# Side chains at the interface of a YceD minibinder

A tyrosine in a loop of the target offers a binder an aromatic ring to lean on and a polar backbone alongside it. The target is the large ribosomal RNA subunit accumulation protein YceD from Pseudomonadota, and the binder is a 63-residue design with three helices.

Target sequence: MYINNVKFARSNQQQKGVLDLKKLSRVQEIDDYAGEIDYELVGFVDKLNRPTLSLRVCGTIHTLCQNCLQPMDVAIDNTSRITVFFSEEDLDAALFADSGSGVEDGVVAEEEFDIMQLVEDEIIMLLPYATKHETCVGMSYADKAENPFEVLKKII

Starting binder sequence: RRYRRALRRLLQFIDAGDPAGNEGLLRHIRAVAEIVRDSTSDPRIRRALELVMEWADEEIARQ

The two are predicted to dock like this:
């Protein structure tokens, strides 16, 4: 489903639905997650006159603990604020400014903005970690001198 | 950076432990890294995330 994200925000539009995790292929590629997730996308203009999207994602995720193989139910209820910028440069400047910018997340203005990808990406970020109990695996990649996560931390 | 929350999620994996030998966690790491890579045009960040994705693919292949 595609929207013009600037028009959606300026017109105070909203879009809501229910997603079955079993039908989300990118979610199923991670693990055998189940449950129904409600989402609501609401457009508005913020106090700085910027087009803005509010995305709420809530529901209960059903999965299995990999250690004990018992069912795990994890409730999620998360609301994200996503500011729309008219250029990549403006977006990057706002996001890389210290926390004083007031921008939590951002996207660039698009006439055909994919809502379903946005919602699925949000769900993927909210999924509980597959390793629910402490894993007894040996050395962490964090113990290596030049693991890719340490390189990433330095850049950001 | 467009998905600050996705990047924070990836950094939590470093603090939570070693995902090697846990295919579900490795696939989760890869999926989030792909989201962050696709959300930025910074070539340094994109390259770092490609390295994370390659690492996860290699660890998954060792299963």
């Amino acid at each position: 489903m595609y929207i013009n994200n600037v028009k959606f925000a300026r017109s105070n539009q909203q879009q809501k639905g229910v997603l079955d995790l079993k039908k989300l292929s990118r979610v199923q590629e991670i693990d055998d997650y189940a449950g129904e997730i409600d989402y609501e996308l609401v457009g508005f203009v913020d106090k700085l006159n910027r087009p803005t999207l509010s995305l709420r994602v809530c529901g209960t995720i059903h999965t299995l603990c990999q250690n004990c193989l018992q069912p795990m139910d994890v409730a999620i209820d998360n609301t994200s604020r996503i500011t729309v910028f008219f250029s990549e440069e403006d977006l990057d400047a706002a996001l890389f400014a210290d926390s004083g910018s007031g921008v939590e997340d951002g996207v660039v203005a698009e006439e055909e903005f994919d809502i379903m990808q946005l919602v699925e990406d949000e769900i993927i970020m909210l999924l509980p970690y597959a390793t629910k109990h402490e894993t007894c695996v040996g050395m962490s990649y964090a113990d290596k001198a030049e693991n890719p996560f340490e390189v990433l931390k330095k850049i950001i | 950076r467009r998905y600050r929350r996705a990047l924070r999620r990836l950094l939590q994996f470093i603090d939570a432990g070693d995902p090697a030998g846990n295919e579900g966690l490795l696939r989760h790491i890869r999926a989030v890294a792909e989201i962050v890579r696709d959300s930025t045009s910074d070539p340094r960040i994109r390259r770092a995330l490609e390295l994370v994705m390659e690492w996860a693919d290699e660890e998954i292949a060792r299963q």

All structures and binding effects described here are predicted by computation rather than measured at the bench.

The tyrosine, target Y129, meets binder F13 in helix 1 and binder L25 in helix 2. Helix 2 also lies across target I30 and I124, while helix 3 covers target F149 and L152. Each variant is compared with the parent sequence, meaning the best design so far.

## The first connecting loop and helix 3

D18T ranks about level with the parent sequence and is not kept. In the loop after helix 1, binder D18 rests on target V137 and hydrogen-bonds to the backbone of target S140. Threonine only grazes target G138 and M139, which suggests that the aspartate's contacts contribute little.

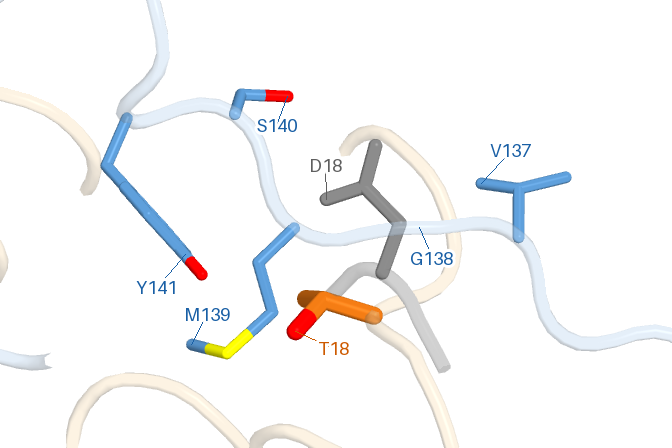
D18T beside target V137, G138, M139 and S140, with the old side chain gray, the new one orange and target residues blue. Each close-up shows one of several predicted models, with close polar atoms joined by dashes; the description keeps to bonds found in a majority of the models.

I45R, in helix 3, scores above the parent sequence and is carried forward. The isoleucine lies against target I155, whereas the arginine has no stable partner in this model. Elsewhere, binder H28 trades a hydrogen bond to the backbone of target I124 for one to target Y33. These contacts do not readily explain the gain.

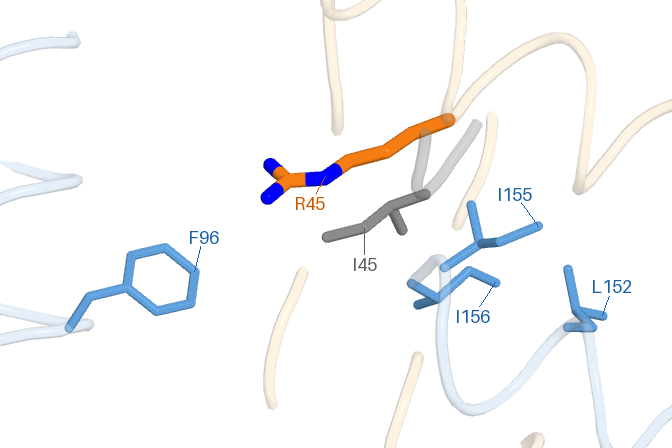
I45R with target F96, L152, I155 and I156.

## The binder's N-terminal region and helix 2

With R2G, predicted binding is stronger, and this variant becomes the parent sequence. Binder R2, just before helix 1, forms salt bridges with target D105 and E122 and touches target I82 and L118. Glycine merely brushes target D105 to V107, but the binder shifts: the backbone of its R4 now bonds to target D105, and its R5 settles against target S80 and I82. Removing the long side chain may let these neighbors seat better.

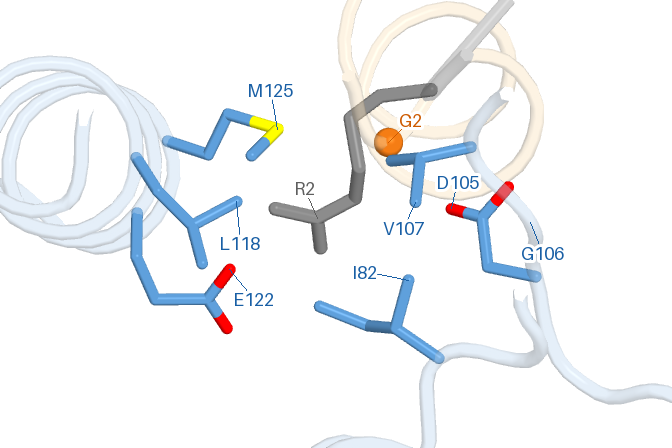
R2G among target I82, D105, G106, V107, L118 and E122.

I35N ranks far worse than the parent sequence and is dropped. Binder I35, in helix 2, presses against target D121 and I124. The variant cannot be placed reliably on the target, so its contacts are unknown. A plausible cause is that a polar amide replaces a hydrocarbon suited to target I124.

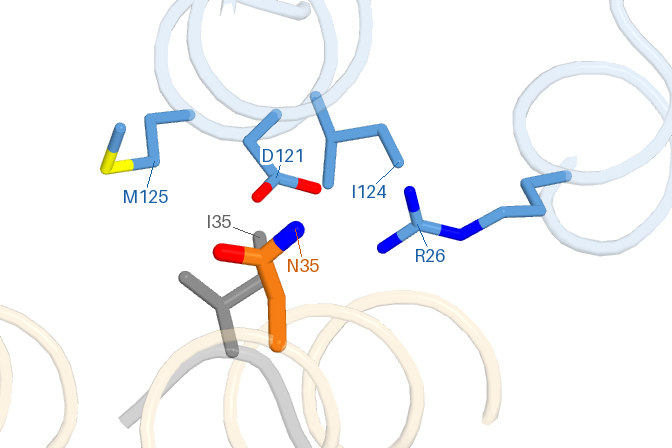
I35N laid onto the earlier design's pose, near target R26, D121, I124 and M125.

Y3S scores below the parent sequence, so the tyrosine stays. At the start of helix 1, binder Y3 rests on target F96 while its backbone bonds to target D105. Serine also bonds to that aspartate but gives up the aromatic contact. New hydrogen bonds from binder G2 and R4 to the target backbone apparently do not make up for the lost packing.

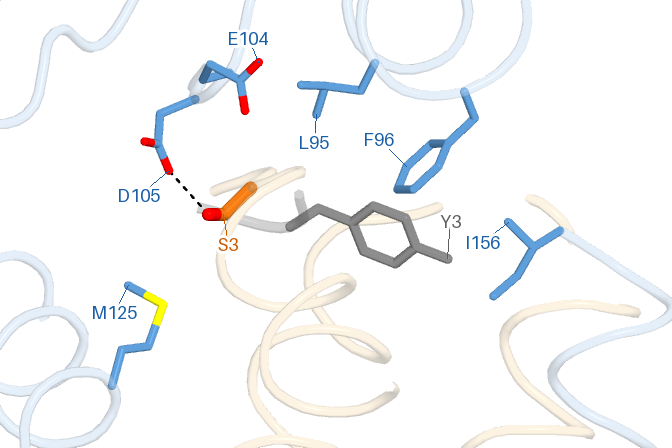
Y3S with target L95, F96, E104 and D105.

For I35F, predicted binding is far weaker, and the mutation is discarded. Again no dependable binding arrangement emerges to replace the isoleucine's fit against target D121 and I124. Phenylalanine is nonpolar but bulky, so this variant and I35N together suggest that both shape and polarity matter here.

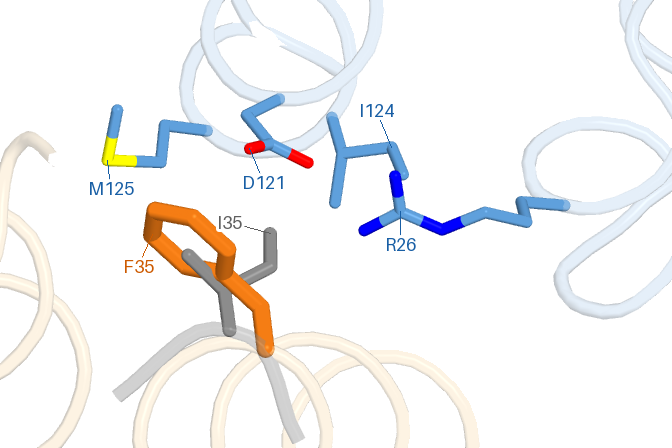
I35F near target R26, D121, I124 and M125.

R9L leaves the ranking essentially unchanged and is not adopted. From helix 1, binder R9 donates hydrogen bonds to the backbone of target M125 and L127. Leucine instead makes nonpolar contact with that methionine, perhaps a roughly even exchange.

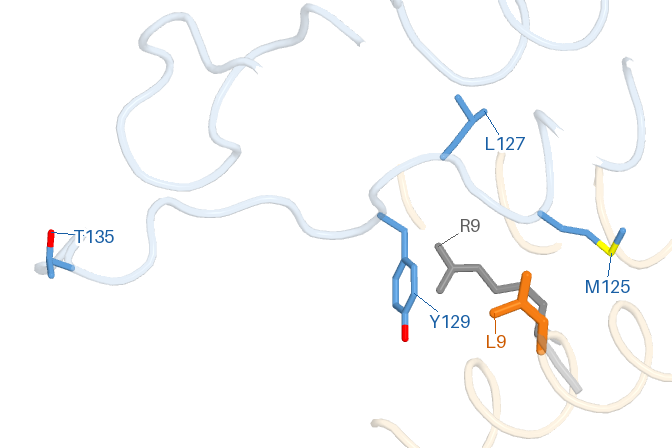
R9L beside target M125, L127 and Y129.

R4K is inferior by the score, and the parent sequence stands. Binder R4, in helix 1, hydrogen-bonds to the backbone of target L95 and V103, and lysine does the same. However, the packing and backbone bond with target D105 disappear, and binder R5 loses touch with target S80, I82 and M125. Conserving the charge does not seem enough to conserve the local geometry.

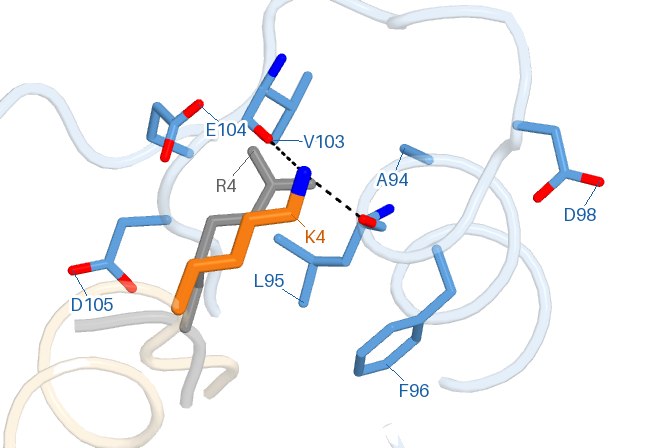
R4K with target L95, V103, E104 and D105.

## The region around target Y129

G24R ranks better and joins the parent sequence. Binder G24, in helix 2, scarcely reaches target I30 and Q66. Arginine extends across target Y33, Q66 and Y129, forms a salt bridge with target D31, and hydrogen-bonds to target Y33, T63 and the P128 backbone. Its long stem and charged tip probably suit this mixture of aromatic, polar and acidic groups.

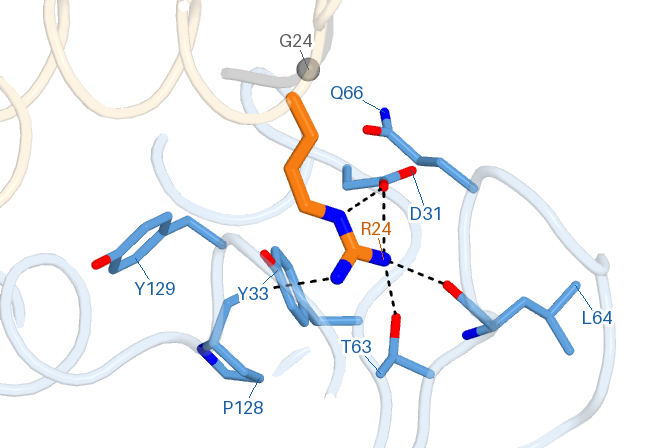
G24R among target D31, Y33, T63, Q66, P128 and Y129.

F13W scores far below the parent sequence and is set aside. Both rings reach from helix 1 to target Y129, but with tryptophan, binder A16 loses its own contact with that tyrosine. The larger ring may disturb the close approach of the helix, although the contacts alone do not account for so large a drop.

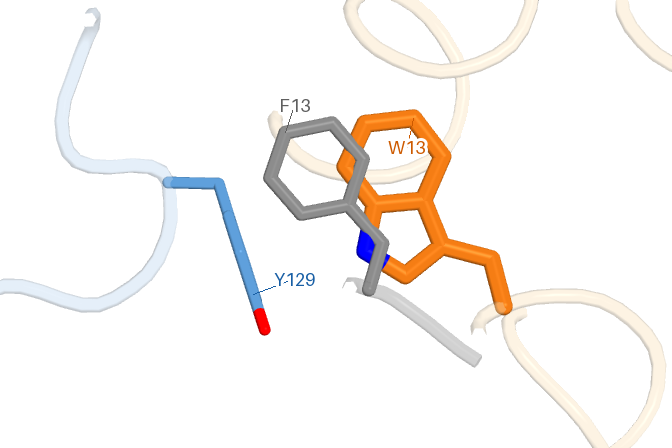
F13W beside target Y129.

## The target's C-terminal segment

Predicted binding is weaker with L7I, so leucine is retained. Binder L7, in helix 1, touches target I156, while isoleucine holds no lasting contact. Binder W55 also loses its packing against target F149. Leucine and isoleucine are isomers, so the likely issue is shape: isoleucine branches closer to the backbone.

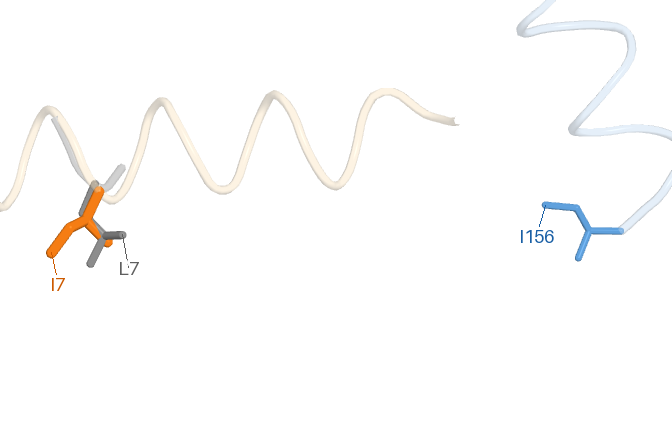
L7I beside target I156.

I29M ranks about the same as the parent sequence, which stays in place. Binder I29, in helix 2, meets target F149, and methionine does not maintain that contact. Binder R24 also rearranges, losing its salt bridge to target D31 while gaining a bond to the backbone of target Y129. Neither lost interaction appears indispensable.

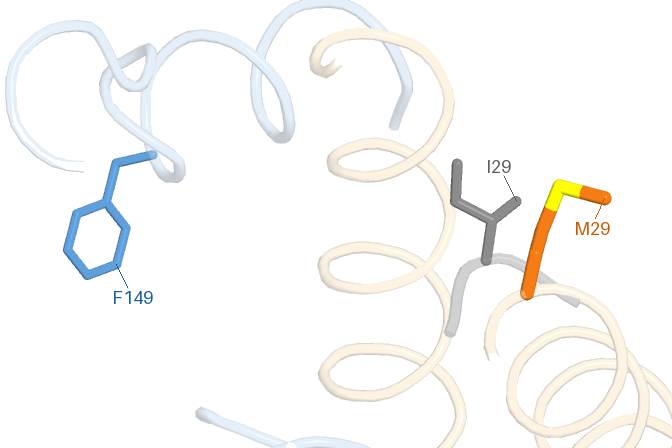
I29M beside target F149.

## The surface spanning target Y129 and D31

F13L is superior by the score and enters the parent sequence. Leucine preserves the contact with target Y129, so this position does not require an aromatic ring. Binder H28 regains its bond to the backbone of target I124 while leaving target Y33 and Y129. With leucine ahead of phenylalanine and tryptophan far behind, a more compact nonpolar side chain seems to fit best.

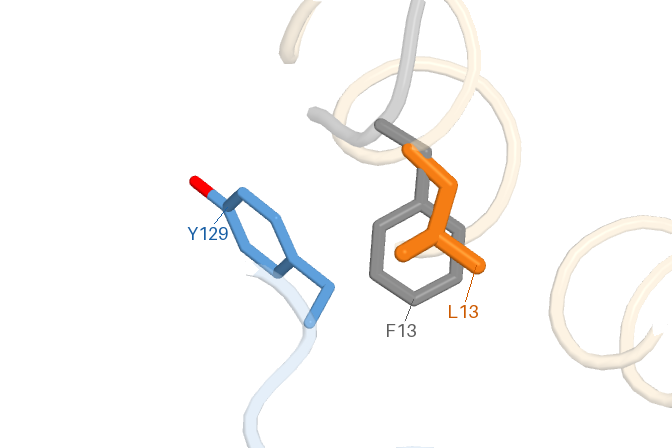
F13L beside target Y129.

R24T ranks worse and is not carried forward. In the parent sequence, binder R24 pairs with the charge of target D31, lies against target Y33 and Q66, and hydrogen-bonds to target Y33, T63 and T131. Threonine retains only packing against the aspartate. Like glycine, it is presumably too short to reach the wider polar network.

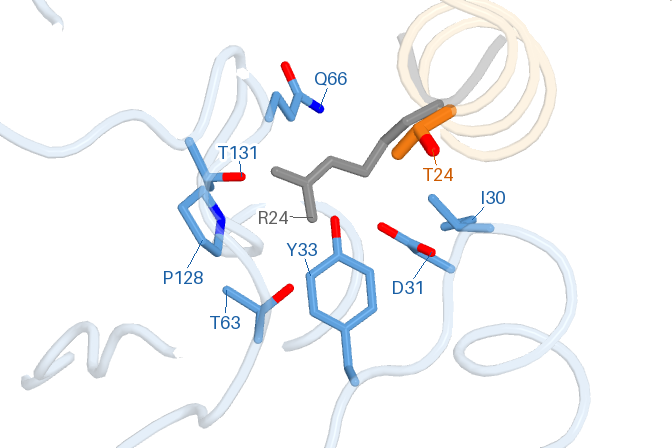
R24T among target D31, Y33, T63, Q66 and T131.

## The patch at target L95 and D105

R4Y scores below the parent sequence and is rejected. The binder keeps its backbone bond from this position to target D105, but loses the arginine's hydrogen bonds to the backbone of target L95 and V103, along with its packing. A rigid phenol is probably a poor substitute for a flexible donor that can span both carbonyls.

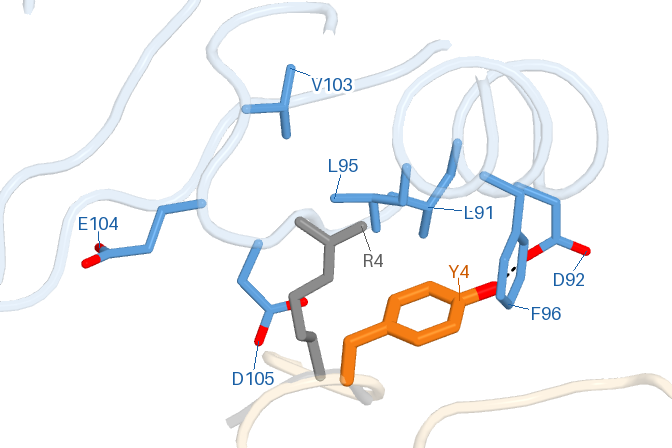
R4Y with target L95, F96, V103 and D105.

R4K, now made in a parent sequence carrying G24R + F13L, again gives weaker predicted binding, and arginine stays. Lysine holds on to target L95 but loses the contacts with target V103 and D105. A new salt bridge between binder R8 and target E104 does not restore the ranking. Both lysine variants lose this position's hold on target D105, which supports a role for arginine's particular reach and shape.

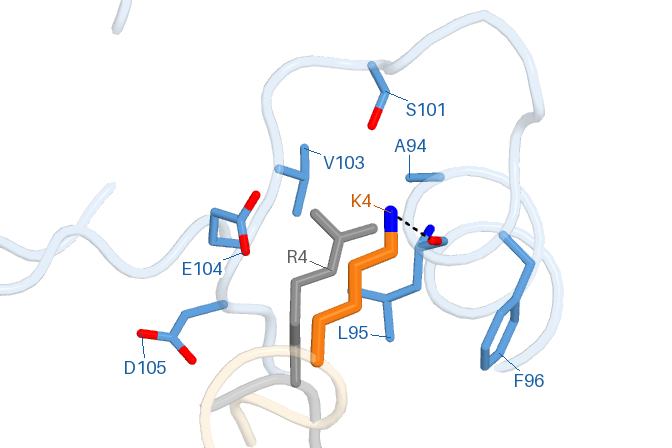
R4K near target A94, L95, V103, E104 and D105.

## The whole interface

The best design is R2G + F13L + G24R + I45R. It ranks far better than the starting design, and its interface is predicted with confidence.

Final binder sequence: RGYRRALRRLLQLIDAGDPAGNERLLRHIRAVAEIVRDSTSDPRRRRALELVMEWADEEIARQ

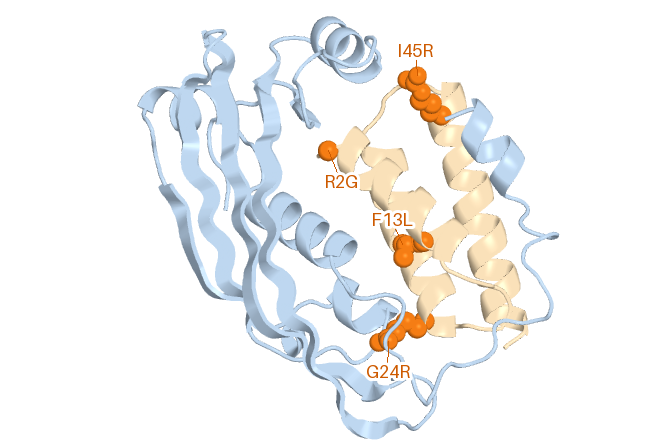
The final complex, with the target pale blue, the binder pale orange and the side chains that differ from the start as orange spheres.

At the binder's N-terminus, the predictions favor glycine over arginine at position 2, followed by an aromatic Y3 against target F96. Binder R4 links the backbone of target L95 and V103 with target D105, and neither lysine nor tyrosine matches it. Another long arginine is favored at binder position 24, where it reaches target D31, Y33 and T63. Arginine is also preferred to isoleucine at binder position 45, where it lies on target F96 in the final model, though the reason is uncertain.

At the nonpolar contacts, the predictions favor closely fitted aliphatic side chains: binder L7 on target I156, binder L13 on target Y129, and binder I35 on target D121 and I124. Binder positions 9, 18 and 29 tolerate the one substitution tried at each. The changes predicted to cost most, and so the ones to avoid, are tryptophan at binder position 13 and either a polar amide or a bulky ring at binder position 35.